The target was an extradiol dioxygenase from an Acidobacteriota bacterium, possibly a single domain of it.

Target sequence: MINGAHVVLASKNPDADHAFFRDVLKLSSIDLDGSYVIIRLPESEASIHPTDGEVPHHELYFLCDDINAFTADMKGRGVECGEIRDQGWGILVTITLPSGSPLQVYQARYKRPSESD

Starting minibinder: SKKAEFERSQAKVSEMYNELKERPSSYTPEQQELKKEIEDLFQEIFIIELYLYPAFKKGWINGLPQSKEQEKEREKKMAELFRKYDRLKELVDQ

Predicted structure:
Amino acid sequence: MINGAHVVLASKNPDADHAFFRDVLKLSSIDLDGSYVIIRLPESEASIHPTDGEVPHHELYFLCDDINAFTADMKGRGVECGEIRDQGWGILVTITLPSGSPLQVYQARYKRPSESD
Amino acid sequence: SKKAEFERSQAKVSEMYNELKERPSSYTPEQQELKKEIEDLFQEIFIIELYLYPAFKKGWINGLPQSKEQEKEREKKMAELFRKYDRLKELVDQ
């Protein structure tokens, strides 16, 4: 039986991005033999959406409880943040990781699966 | 445009949702039941909007064959939402 998901984040600067996840996002991790790091992700969910012929792909979004508080905290730490965008189903911001990679974060307006337990 | 119309309705639903969250919680049992129906409709609409999000990200969601049924369902649910929301406001203002 499937019992988890493992997400691979290809980065031009893995050490800096790992430090960001650990120190700024406060996500714990394990260090395998000094070089390989596995980050513990929070409770997660997936949705399956239609596409109009583009190559099938997967995207990663993080969720937060309060997008305004999250964005203010990131800005206070000097993190580059885009505009907060309200999409109805969620309120989103894109932040820039140390590697230059974008990371989308949103506050959900729908009841998450974990909240139905 | 159809995209602009979708964006306006999405913004309207979001405004209504935020307004409902800010209302006092001293409802009669009848008003509380109607409020729960409205909350369920918001949840249903948000799930459809999430489902449609990647198509919208490409600039236009209307006309995709696989999303056409969901677009119709969203319109139906919004009409029901607007009617029930107006009714709740009438009952509260009495």

All structures and outcomes here came from computation, with no affinity measured.

With tyrosine in place of the binder's Phe56, on helix 2, the predicted strength of binding shrank. The phenylalanine had made no steady contact with the target, and the mutant could not be placed reliably, so the contacts left the loss unexplained.

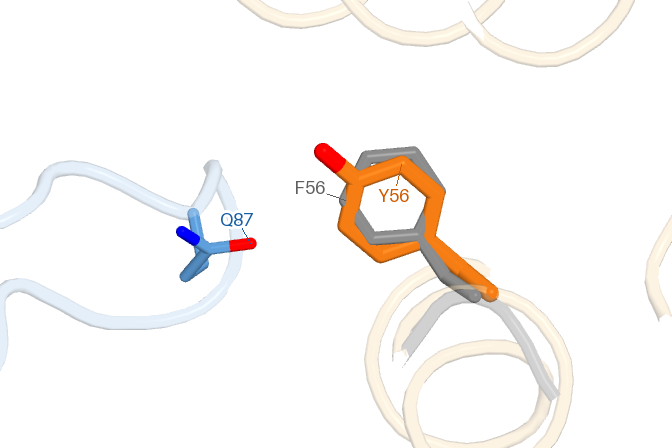
Tyrosine in place of Phe56, overlaid on the earlier pose near target Gln87, with the old side chain gray, the new orange and the target's residues blue. These views use one predicted model apiece and draw its polar contacts as dashes; a bond that most other predictions lack is treated as absent in the text.

When leucine went in place of Gln43 and asparagine in place of Glu49, both on helix 2, predicted affinity fell. Gln43 had hydrogen-bonded to the target's backbone at Arg109 and Lys111 and rested on its Tyr110, while Glu49 had lain against its Trp89. A leucine side chain cannot form such bonds, but with two changes and no dependable pose, the blame could not be assigned.

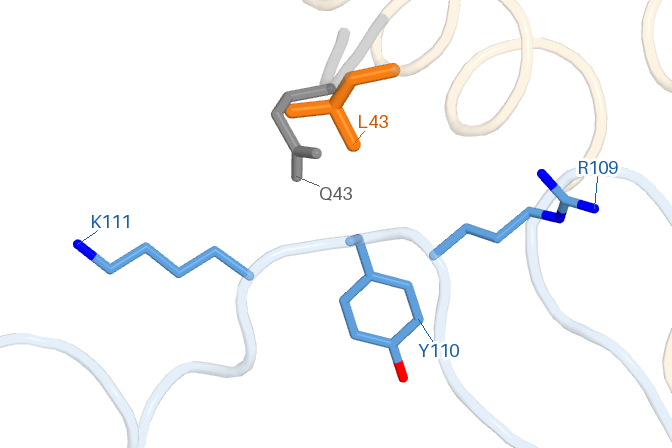
Leucine in place of Gln43, with target Arg109, Tyr110 and Lys111.

The binder bearing lysine in place of Gly63 was predicted to engage the target about as tightly as the starting design, which remained the template. This loop position went from no steady contact to merely grazing target Asp52, so the new charge apparently found little to do.

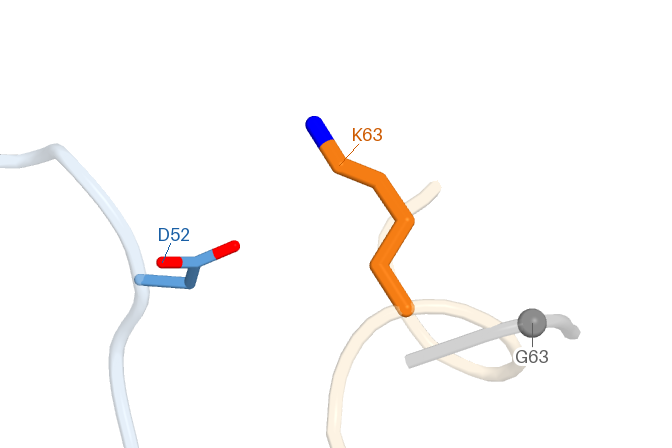
Lysine in place of Gly63, with target Asp52.

A mutant with isoleucine in place of Gln10 and asparagine in place of both Lys58 and Leu64 looked like a better binder in the prediction, and became the template. On helix 1, Ile10 still leaned on target Gln87 but lost the glutamine's backbone hydrogen bond and its contact with Gly88. Asn58, on helix 2, traded a salt bridge with target Glu54 for contact with Asp52, and Asn64, in the following loop, moved from target Asp52 to Pro50. The binder's Ala55, Ile61 and Asn62 also closed on target Asp52, the latter two through backbone hydrogen bonds. That snugger fit may have outweighed the lost bonds, though no single change could be credited.

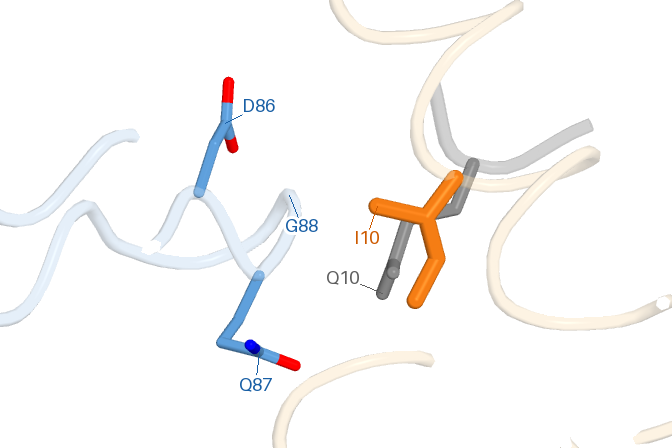
Isoleucine in place of Gln10, with target Asp86, Gln87 and Gly88.

Predicted binding with proline in place of Leu50 trailed far behind the template's, and no trustworthy pose emerged. From the middle of helix 2, the leucine had touched target His49, Trp89 and Tyr110, with a backbone hydrogen bond to His49. Proline lacks an amide hydrogen and probably distorted the helix just where it met the target.

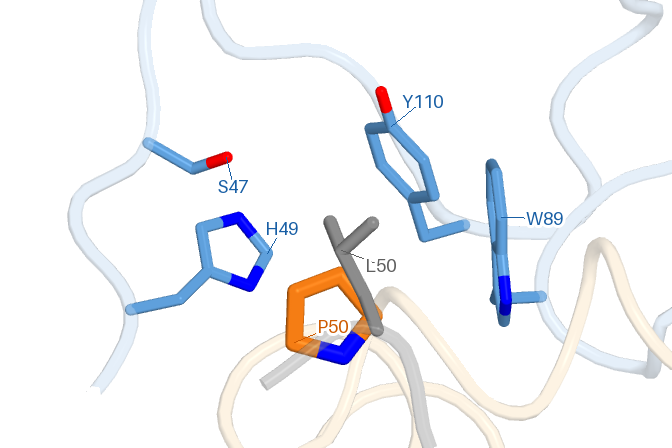
Proline in place of Leu50, overlaid on the earlier pose, with target Ser47, His49, Trp89 and Tyr110.

Putting leucine in place of Ile47 and arginine in place of Lys57, both on helix 2, improved the modelled binding, and both were kept. Leu47 sat against target Tyr110 as the isoleucine had. Arg57 preserved the lysine's salt bridge to target Glu59, added one to Glu54 and hydrogen-bonded to Tyr61. A guanidinium group can serve several partners at once, making arginine the likelier contributor, though it was not tested alone.

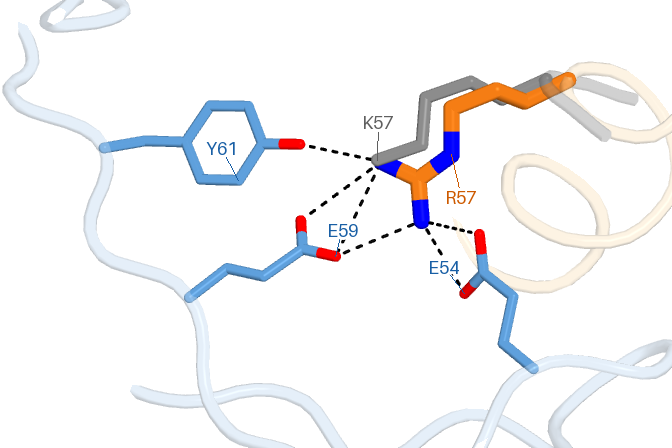
Arginine in place of Lys57, with target Glu54, Glu59 and Tyr61.

For the mutant with leucine in place of Tyr17, on helix 1, computed binding weakened. The tyrosine had lain against target Arg109, which leucine hardly reached, and the binder's Gln43 lost its bond to that arginine's backbone. A flat ring probably suited the guanidinium better than a branched aliphatic chain.

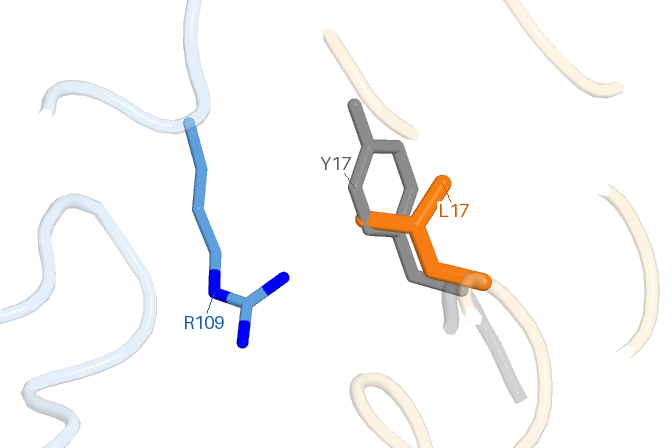
Leucine in place of Tyr17, with target Arg109.

When threonine was put in place of Phe56, predicted affinity dropped sharply, leaving no credible pose. The phenylalanine had only brushed target Gln87. Since tyrosine had also cost binding here, Phe56 may have helped hold the binder's own shape, something the interface contacts could not show.

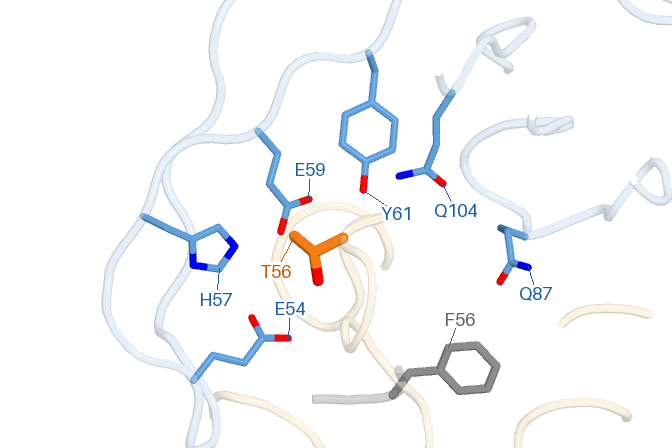
Threonine in place of Phe56, overlaid on the earlier pose, with nearby target residues including Glu59, Tyr61 and Gln87.

The binder bearing isoleucine in place of Gln43 and glutamine in place of both Glu49 and Tyr51 was expected to hold the target far less tightly than the template. Its pose was uncertain. Besides disturbing the earlier contacts of Gln43 and Glu49, it removed a helix 2 ring that had covered target Pro50, from a residue whose backbone bonded to target His49. Any of the three could have mattered.

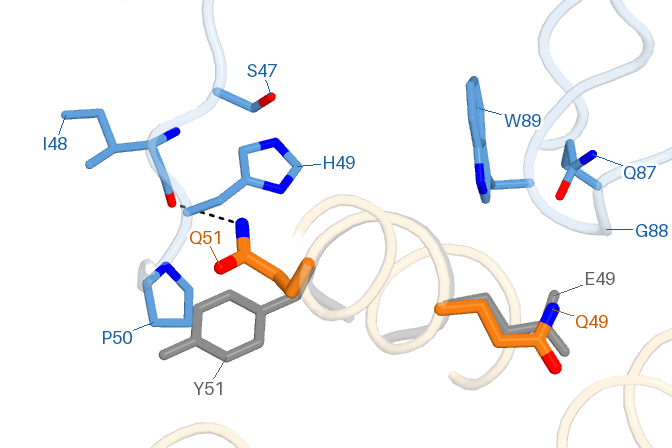
Glutamine in place of Tyr51 and Glu49, with target residues including His49, Pro50 and Trp89.

With histidine in place of Tyr17, the design looked like a better binder in the model, and it became the template. Where tyrosine had simply rested on target Arg109, histidine hydrogen-bonded to it, as did the binder's neighboring Asn18, although some bonds elsewhere were lost. Imidazole is flat and can accept a hydrogen bond, which would explain its advantage over both tyrosine and leucine.

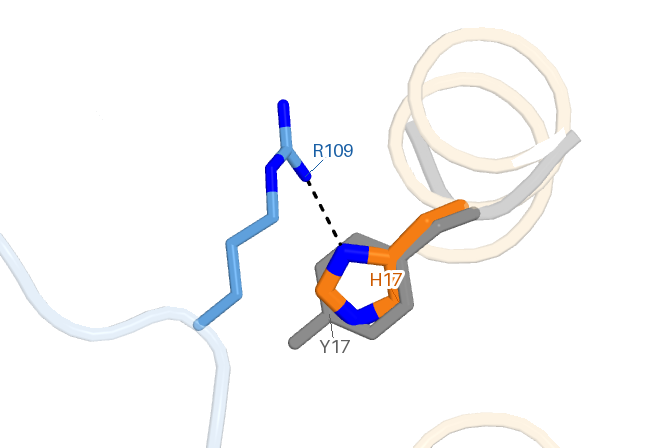
Histidine in place of Tyr17, with target Arg109.

Computed binding with leucine in place of Phe46, asparagine in place of Leu50 and serine in place of Pro54 fell short of the template's. Along helix 2, Asn50 gained hydrogen bonds to target Ser47 and His49, and Ser54 added one to the His49 that proline had only touched. However, Leu46 lost the phenylalanine's contacts with target Gly88 and Trp89, and Asn50 no longer reached Tyr110. The new polar bonds apparently did not repay the lost nonpolar contact.

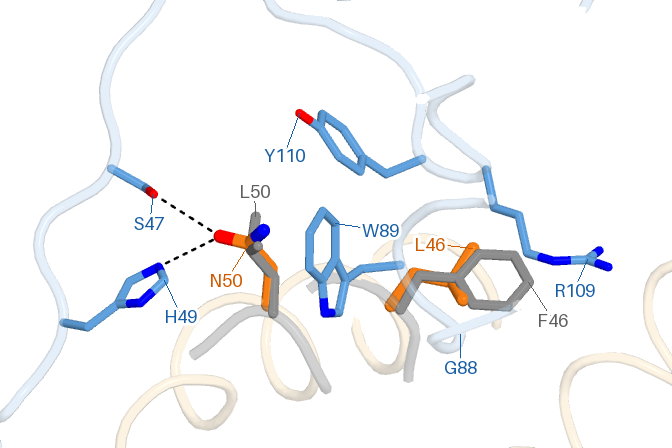
Asparagine in place of Leu50 and leucine in place of Phe46, with target residues including His49, Trp89 and Tyr110.

Tyrosine in place of Phe46 compromised the predicted binding. The ring met the same target residues, Gly88, Trp89, Arg109 and Tyr110, but the binder's His17 and Asn18 lost their bonds to Arg109, and its Lys21 came close to that like charge. The added hydroxyl may have unsettled the arginine.

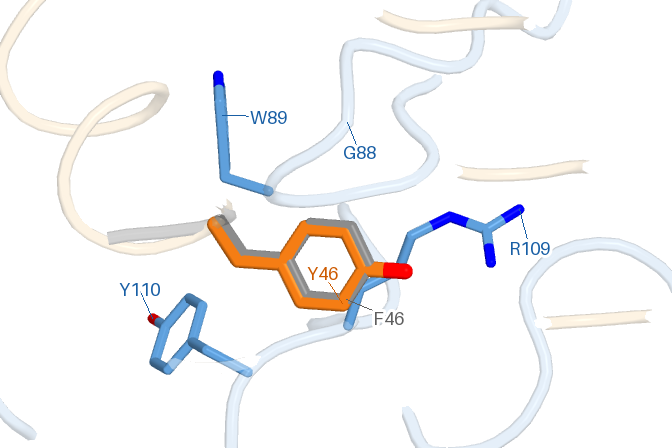
Tyrosine in place of Phe46, with target Gly88, Trp89, Arg109 and Tyr110.

For the mutant with threonine in place of Leu50 and glutamate in place of Arg57, the modelled strength of binding shrank greatly. Thr50 kept the backbone bond to target His49 but otherwise touched only Trp89. Glu57 made no lasting contact, forfeiting the arginine's links to target Glu59 and Tyr61. Reduced bulk and an acid facing an acidic patch could both have contributed.

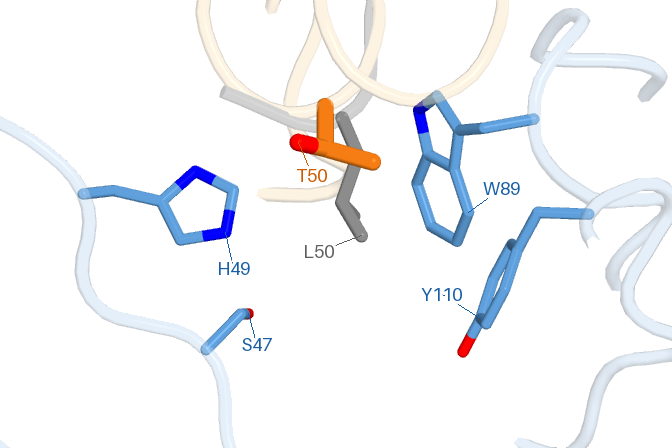
Threonine in place of Leu50, with target Ser47, His49, Trp89 and Tyr110.

When tryptophan went in place of Leu50, predicted affinity rose, and the change was carried forward. The indole retained the leucine's contacts with target His49, Trp89 and Tyr110 and extended to Tyr61 and Tyr106, although the binder's Glu49 let go of Trp89. It seemed to fill an aromatic hollow that leucine had only partly occupied, consistent with the poorer showing of mutants carrying smaller residues here.

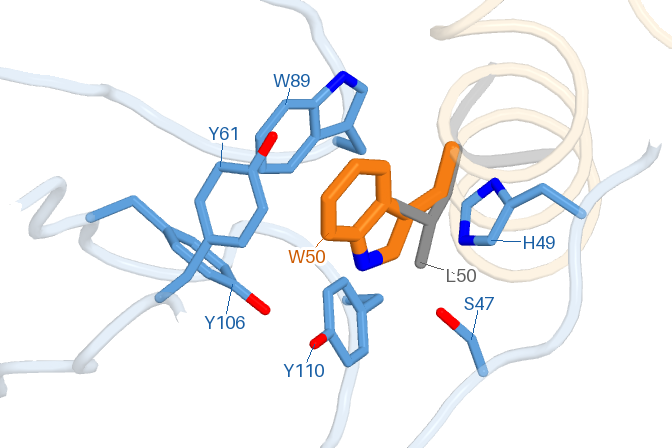
Tryptophan in place of Leu50, with target Ser47, His49, Tyr61, Trp89, Tyr106 and Tyr110.

The binder bearing glutamate in place of Asn18 and tyrosine in place of Trp60 was predicted to engage the target less tightly than the template. Glu18 turned a hydrogen bond with target Arg109 into a salt bridge. In the loop, Tyr60 lost the tryptophan's faint touch on target Asp52, and the binder's Asn58 slipped off that residue too. The salt bridge perhaps gained less than the loop gave up.

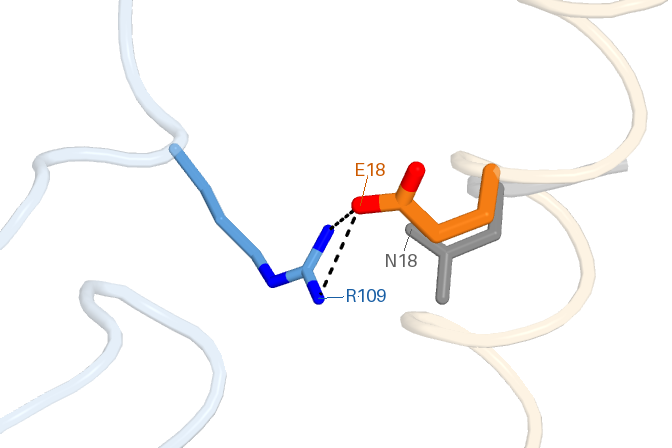
Glutamate in place of Asn18, with target Arg109.

The mutant with lysine in place of Phe46 looked like a much worse binder in the computation, with no reliable pose. The ring had lain against target Gly88, Arg109 and Tyr110. Lysine removed that flat surface and would have set a positive charge beside the arginine, plausibly a double penalty.

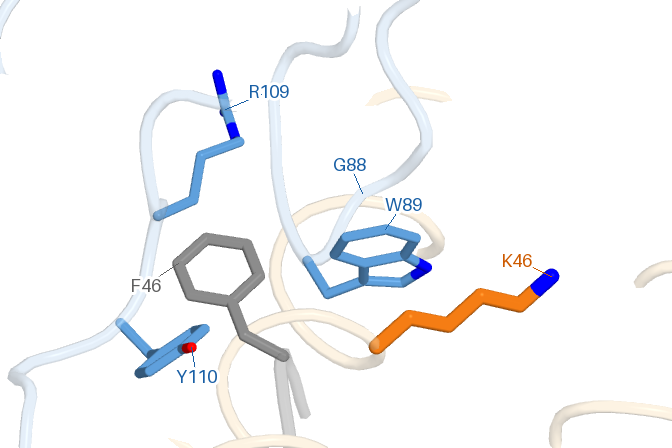
Lysine in place of Phe46, with target Gly88, Trp89, Arg109 and Tyr110.

Predicted binding with tyrosine in place of His17 and arginine in place of Tyr53 lagged far behind the template's. Restoring Tyr17 removed the hydrogen bonds from binder positions 17 and 18 to target Arg109. On helix 2, Tyr53 had rested on target Gln87 and Trp89; arginine still touched Trp89 and bonded to Tyr61 and Gln87. Undoing the histidine probably explained part of the drop, and losing the ring at 53 may have deepened it.

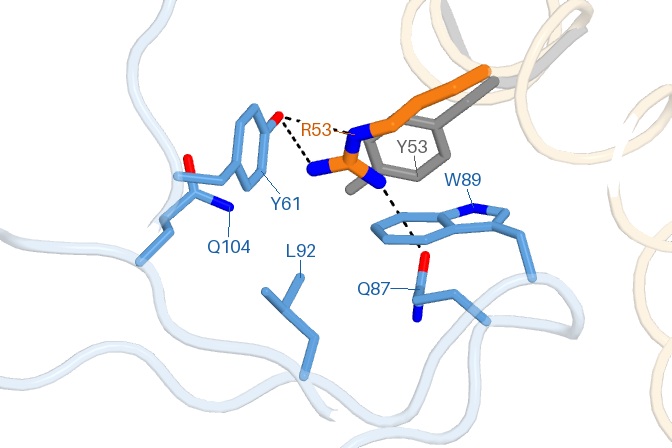
Arginine in place of Tyr53, with target residues including Tyr61, Gln87 and Trp89.

Leucine in place of Trp50, together with lysine in place of Glu69, impaired the computed binding. Position 69, on helix 3, had no steady target contact before or after. Leucine gave up target Tyr61 and Tyr106, so the loss most likely came from vacating the aromatic hollow.

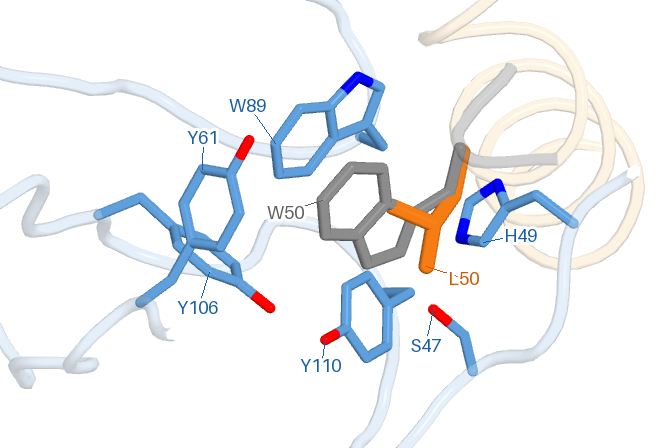
Leucine in place of Trp50, with target Ser47, His49, Tyr61, Trp89, Tyr106 and Tyr110.

The best design therefore carried Ile10, His17, Leu47, Trp50, Arg57, Asn58 and Asn64. It was predicted to bind far better than the starting design, with a confidently modelled interface.

Final sequence: SKKAEFERSIAKVSEMHNELKERPSSYTPEQQELKKEIEDLFQEIFLIEWYLYPAFRNGWINGNPQSKEQEKEREKKMAELFRKYDRLKELVDQ

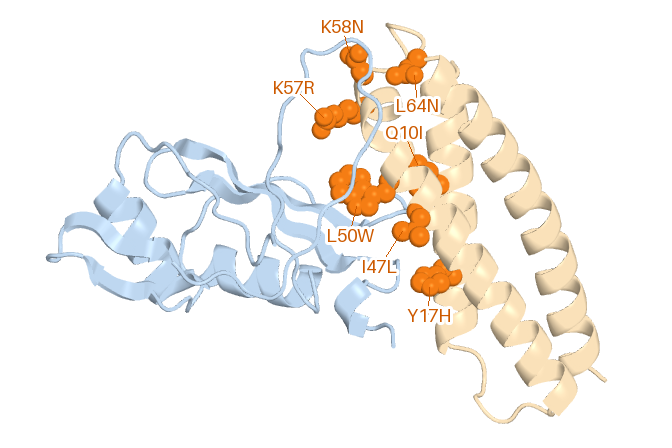
The final complex, with the target pale blue, the binder pale orange and side chains differing from the start as orange spheres.

The predictions favored a binder whose helix 2 carried the interface. They preferred tryptophan at 50, among target His49, Tyr61, Trp89, Tyr106 and Tyr110, and phenylalanine at 46, against target Gly88, Arg109 and Tyr110. Target Arg109 was best served by neutral hydrogen-bond acceptors on helix 1, His17 and Asn18, and target Glu59 by a positive side chain at 57, probably arginine. Gln43, Tyr51, Tyr53 and a loop lying close to target Asp52 also appeared worth keeping, though that evidence came from combined changes. The predictions argued against proline or small polar residues at 50, charge or a hydroxyl at 46, leucine at 17, probably an acid at 57, and replacing Phe56, however little of the target it touched.